Engineer: The target is a GIY-YIG nuclease family protein: MDQRKKELIAAYKSRPLTAGVTVIRNSINGRYLLETPINPRGTQNRFAFSQNTDNCVYAKLQADWKAFGKDAFTFEILEEIEQKPEQTPEEFKSDLETLGALWAAKFDPALSY

The starting binder is: QDREVREMYQRAREELRRLARPSGISEEKADAKAEAFERILERRLRGFSLEDRIRYFAIFYEAFIAYFARQRRRRR

Folding the sequences together gives this model.
């Protein structure tokens, strides 16, 4: 029990988690969707797939996707943050939320999706 | 060594506690936000001169406080 718990903690701490802050922007009306995904590269791939197939998987964007078209939207990873070996999952989540908050403060909240 | 930087982080903690008090947000939650703010800024400011650390702190402090204040207003 103690050995197994120590092994799980060590494996978890050695695993590189790279999360980040991402934004999808509507170039026509200036609206945006900020997110803090645990896997921003995966989110980037999902956006690319939505755009390539013209099948918006983002519920918040669907009305404007239909109105303005897929090419109105762009995706960007604004910043990435890597979990350090000494961070608990709770601390890393808190750091990610704070990073997202600092980015969100640079945007007009009235334009958020 | 950075006494001035420590004072800046102490000011951020005090402001978050002040904003938390009338809204019913616990001091524990306010302190946790201040601690995360400090960790993120120290990550960004590592290796910068004292002058640059002060300048960037001021920018991020205003943004963070504004964000926290907006989040506070939604907690009725």

Analyst: All structures and effects here are computed predictions of the binding interface, not measurements.

Engineer: Is predicted binding preserved with F37->M and R43->M in the binder's second helix?

Analyst: No, it's reduced, with no reliable pose. In the starting design, our reference, R43 forms a salt bridge with target E79, hydrogen-bonds to the E80 backbone and rests against I81. F37 only grazes target T98 and L102. Methionine cannot supply arginine's polar interactions, a likely cost, though either substitution could contribute.

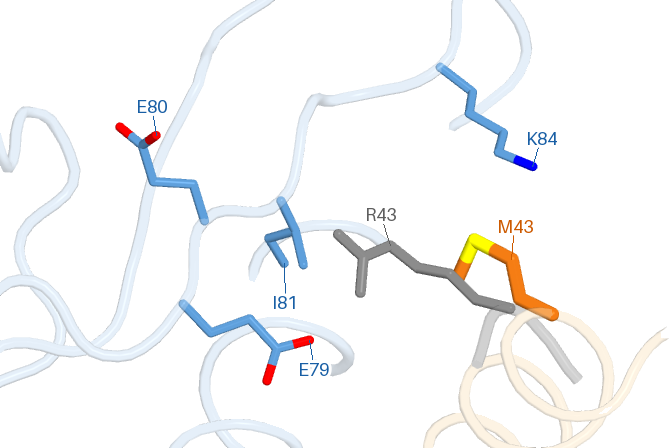
R43->M near target E79, E80 and I81, with the old side chain gray, the new one orange and target residues blue. Dashes in these pictures mark polar contacts in a single prediction; only those that persist from model to model count as bonds in the text.

Engineer: Is modelled binding better after I40->K and F64->K?

Analyst: It's worse, and the binder finds no dependable placement. I40 lies against target D95, T98 and L99, while F64, in the binder's third helix, covers T98 and L102. Putting charges on this largely nonpolar patch is probably unfavorable.

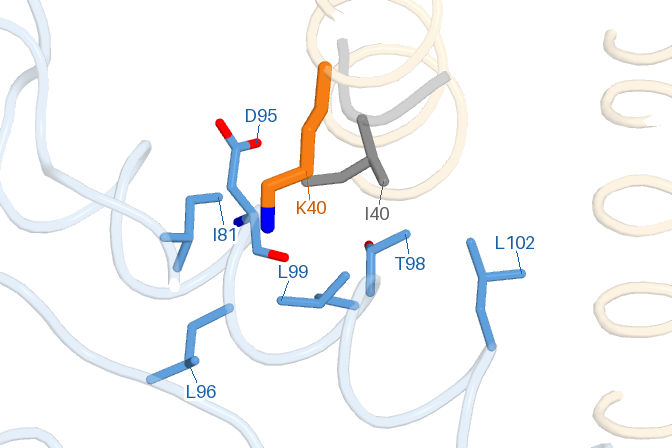
I40->K overlaid on the reference pose, near target D95, T98 and L99.

Engineer: Do A36->G and L41->F undermine what the reference does well?

Analyst: Yes, predicted binding falls and the pose is uncertain. A36 sits against target S94 and T98, whereas L41 has no lasting target contact. Glycine removes a methyl group and tends to loosen helices, but the bulkier F41 could also disturb the binder.

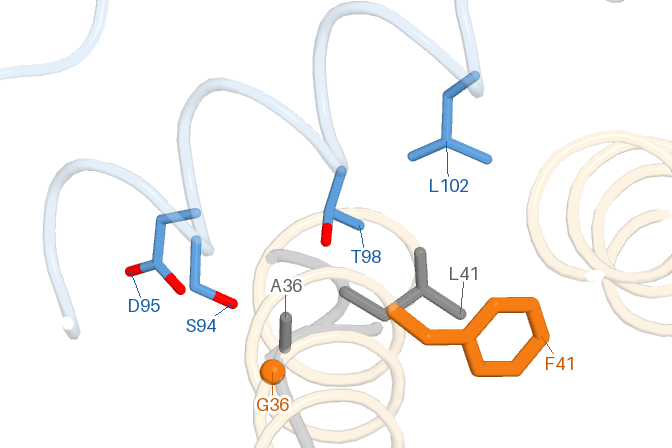
A36->G and L41->F, with target S94, D95, T98 and L102.

Engineer: Is binding expected to survive L41->A with F64->L?

Analyst: No, it drops, with no convincing pose. Leucine offers less surface than F64's ring for covering target T98 and L102, while shrinking L41 might weaken the binder's own packing. The two effects can't be separated.

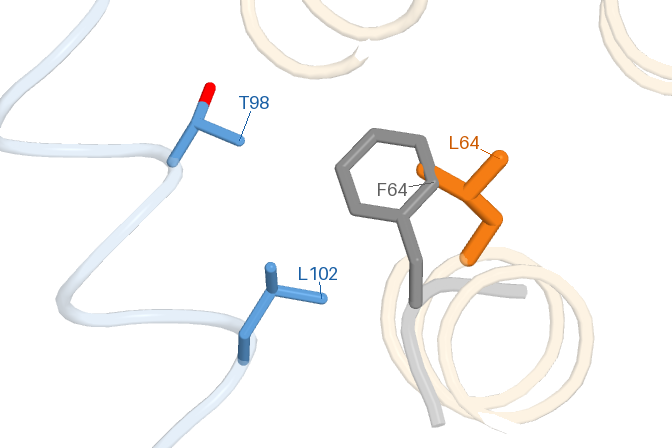
F64->L overlaid on the reference pose, beside target T98 and L102.

Engineer: Does predicted binding improve after F37->N and F64->Y?

Analyst: No, it worsens, and the placement is unresolved. Both phenylalanines lie by target T98 and L102, F37 only marginally. Each substitution adds a polar group, which may be hard to satisfy there.

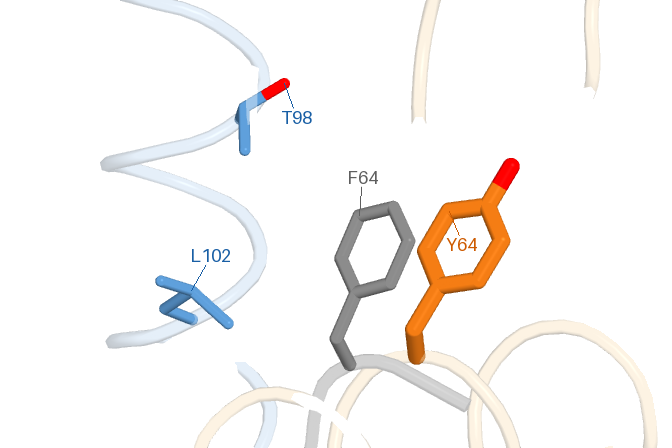
F64->Y overlaid on the reference pose, beside target T98 and L102.

Engineer: Do R39->K and R70->L set the reference back?

Analyst: Yes, modelled binding is weaker, without a trustworthy pose. R39 lies against target D95 and forms a salt bridge with it, and R70, in the third helix, leans on target P109. Lysine keeps the charge but has less reach, and leucine is shorter than arginine. Either could matter.

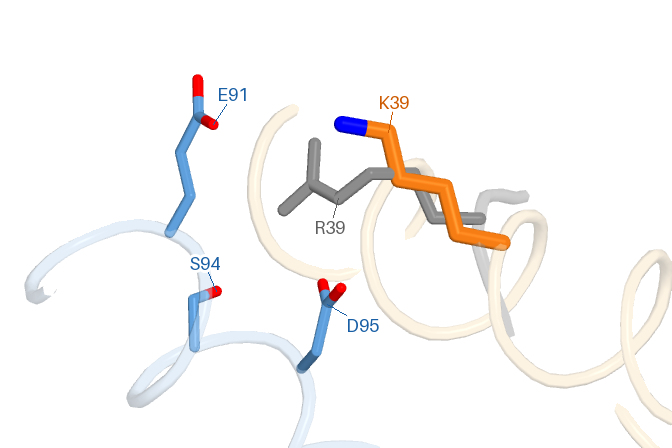
R39->K overlaid on the reference pose, near target E91, S94 and D95.

Engineer: Is predicted binding preserved with A36->S and R44->K?

Analyst: Preserved and improved, so this design becomes the reference. Where alanine only packed against target S94 and T98, serine hydrogen-bonds to the S94 and D95 backbone and to D95 and T98 themselves. K44 keeps the salt bridge R44 made with target E79. A small hydroxyl in a tight polar spot is the likelier source of the gain, though it isn't isolated.

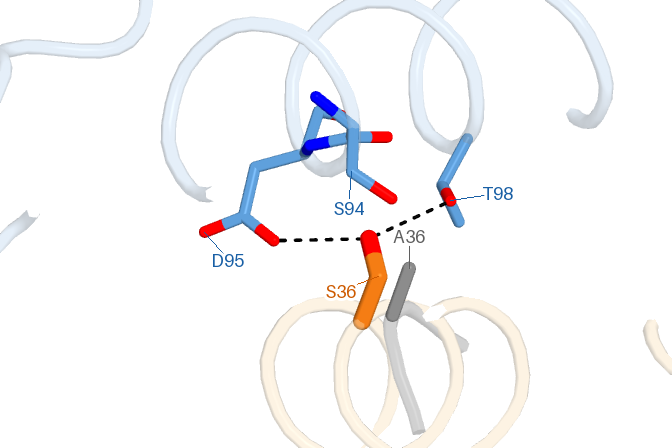
A36->S beside target S94, D95 and T98.

Engineer: Is binding predicted to be better after R39->Q and Y67->R?

Analyst: No, it's far worse, and no pose is credible. Neutral glutamine cannot keep R39's salt bridge to target D95. In the third helix, arginine replaces the ring resting on target A101 with a flexible, charged chain. Both are plausible losses.

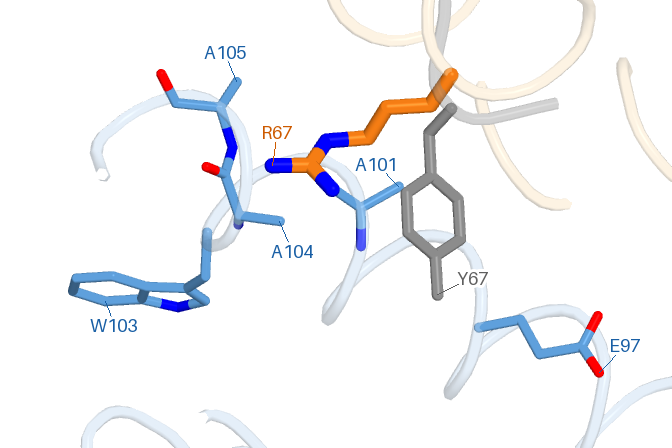
Y67->R overlaid on the reference pose, near target A101, A104 and A105.

Engineer: Do A63->D and A69->E, both in the third helix, undermine the reference?

Analyst: No, they build on its predicted binding, and both are carried forward. A63 only brushes target A105, whereas D63 packs against it and forms a salt bridge with K106. That charge pairing may explain the gain. Position 69 has no persistent target contact either way.

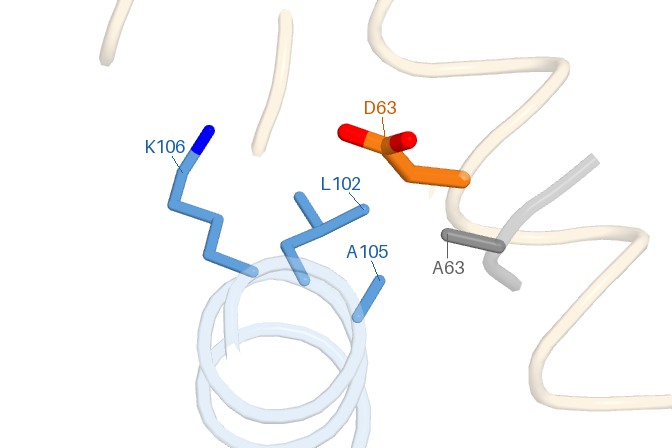
A63->D beside target L102, A105 and K106.

Engineer: Does modelled binding hold with V5->M and Y56->L?

Analyst: It holds and improves, giving a new reference. Position 5 is in the first helix and 56 in the third. Neither steadily touches the target before or after, so contacts don't explain the gain.

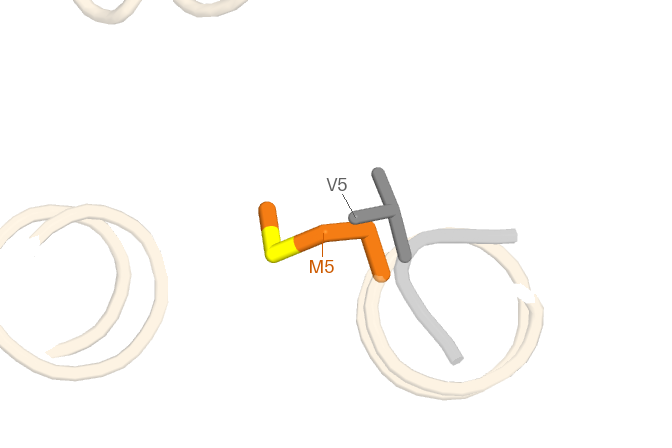
V5->M, with no target residue close enough to draw.

Engineer: Is expected binding better after K29->E and K33->I in the second helix?

Analyst: No, it's much worse. Neither lysine has a stable target contact, nor does E29, and I33 just skims target S94 and T98. Binder S36 now packs on D95 but loses its hydrogen bonds to T98 and the S94 backbone. Losing positive charge near an acidic target surface may contribute, but the cause is unclear.

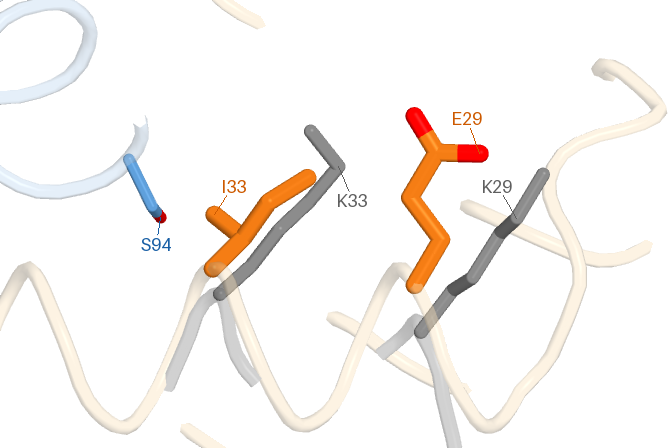
K33->I and K29->E, with target S94.

Engineer: Do S36->E and F68->M compromise the reference?

Analyst: Yes, predicted binding falls sharply, leaving no reliable pose. S36 hydrogen-bonds with target S94, D95 and T98, while F68, in the third helix, makes no consistent contact. Glutamate is probably too large for serine's spot and would bring a negative charge next to D95.

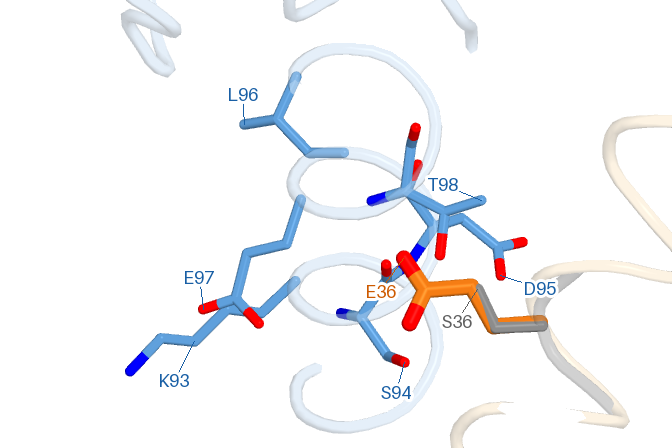
S36->E overlaid on the reference pose, near target S94, D95 and T98.

Engineer: Is predicted binding preserved with F64->I and F68->Y?

Analyst: Yes, essentially preserved, and the reference stays. I64 contacts target A101 and L102 instead of T98 and L102, and Y68 newly grazes T98 and A101. So a ring at 64 isn't essential in this setting, although the earlier leucine design fared worse. S36 packs on T98 but loses its hydrogen bonds to T98 and the target backbone, suggesting such losses alone don't explain the drop with K29->E and K33->I.

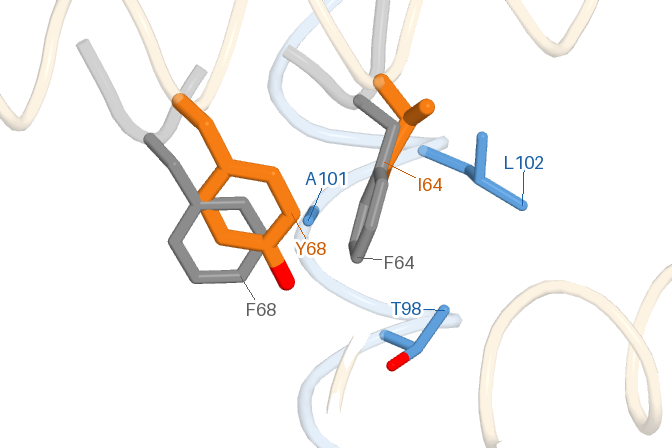
F64->I and F68->Y beside target T98, A101 and L102.

Engineer: Is modelled binding better after R43->K and K44->R?

Analyst: No, it's considerably worse. R44 keeps the salt bridge to target E79, but K43 loses both its own bridge and the E80 backbone hydrogen bond, hardly reaching E80. Binder F64 also leaves target L102, and S36 trades some hydrogen bonds for packing. Position 43 seems to need arginine's broad hydrogen-bonding head as well as its charge.

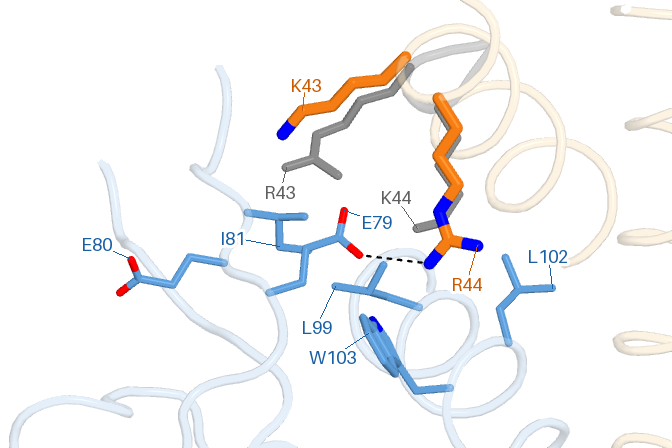
K44->R and R43->K near target E79, E80 and I81.

Engineer: Do I59->E and F68->L undermine the reference?

Analyst: No, they add to its predicted binding, and this design takes over as the reference. Neither third-helix position holds a target contact before or after, so any reason is indirect and not evident from the interface.

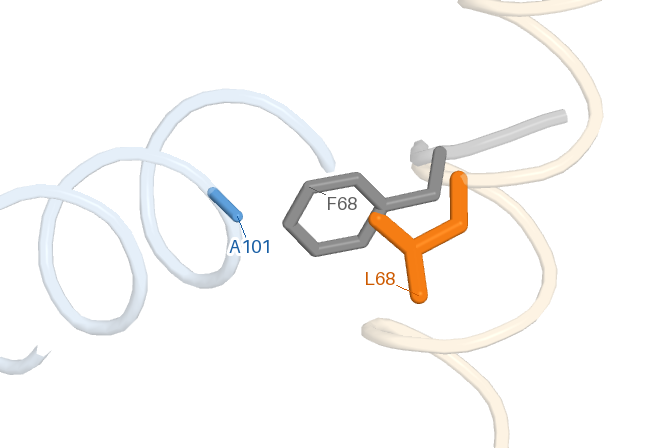
F68->L, with target A101.

Engineer: Is predicted binding preserved with R43->S and D63->W?

Analyst: No, it's greatly reduced. Serine is too short to replace R43's links to target E79 and E80. D63, which in this reference only packs on target A105, becomes a tryptophan covering both A105 and K106. That added contact doesn't rescue the design, and losing R43 is the likelier cause.

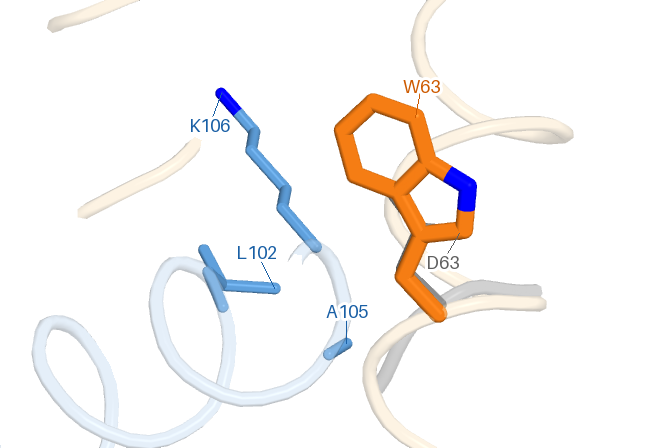
D63->W beside target L102, A105 and K106.

Engineer: Which design is best overall?

Analyst: The one combining V5->M, A36->S, R44->K, Y56->L, I59->E, A63->D, F68->L and A69->E. Its interface is confidently modelled, and its predicted binding is far better than the start's. Its sequence is: QDREMREMYQRAREELRRLARPSGISEEKADAKAESFERILERKLRGFSLEDRIRLFAEFYEDFIAYLERQRRRRR

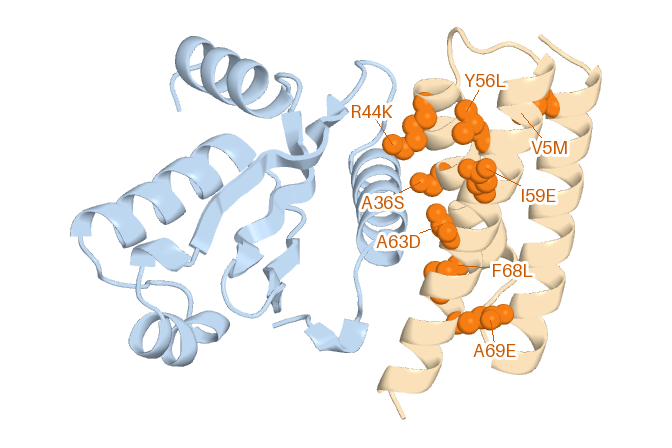
The final complex, with the target pale blue, the binder pale orange and side chains that differ from the start as orange spheres.

Engineer: What does this target want from a binder?

Analyst: The predictions favor positive charges facing its acidic residues: R39 at target D95, R43 at E79 and the E80 backbone, and lysine or arginine at 44, also at E79. They favor a small hydrogen-bonding serine at 36, against target S94, D95 and T98.

Along the target's helix, they favor nonpolar packing from binder I40 on T98 and L99, F60 on L102, and F64 on T98, A101 and L102, with isoleucine tolerated at 64 alongside Y68. Binder Y67 covers target A101 and A104, D63 meets A105, and R70 rests on P109. D63's salt bridge to target K106 doesn't persist in the final model.

Substitutions came in pairs, so individual blame is tentative. Still, the predictions argue against replacing R39 or R43, putting glycine or glutamate at 36, adding charge at 40, 64 or 67, or removing K29 and K33 together.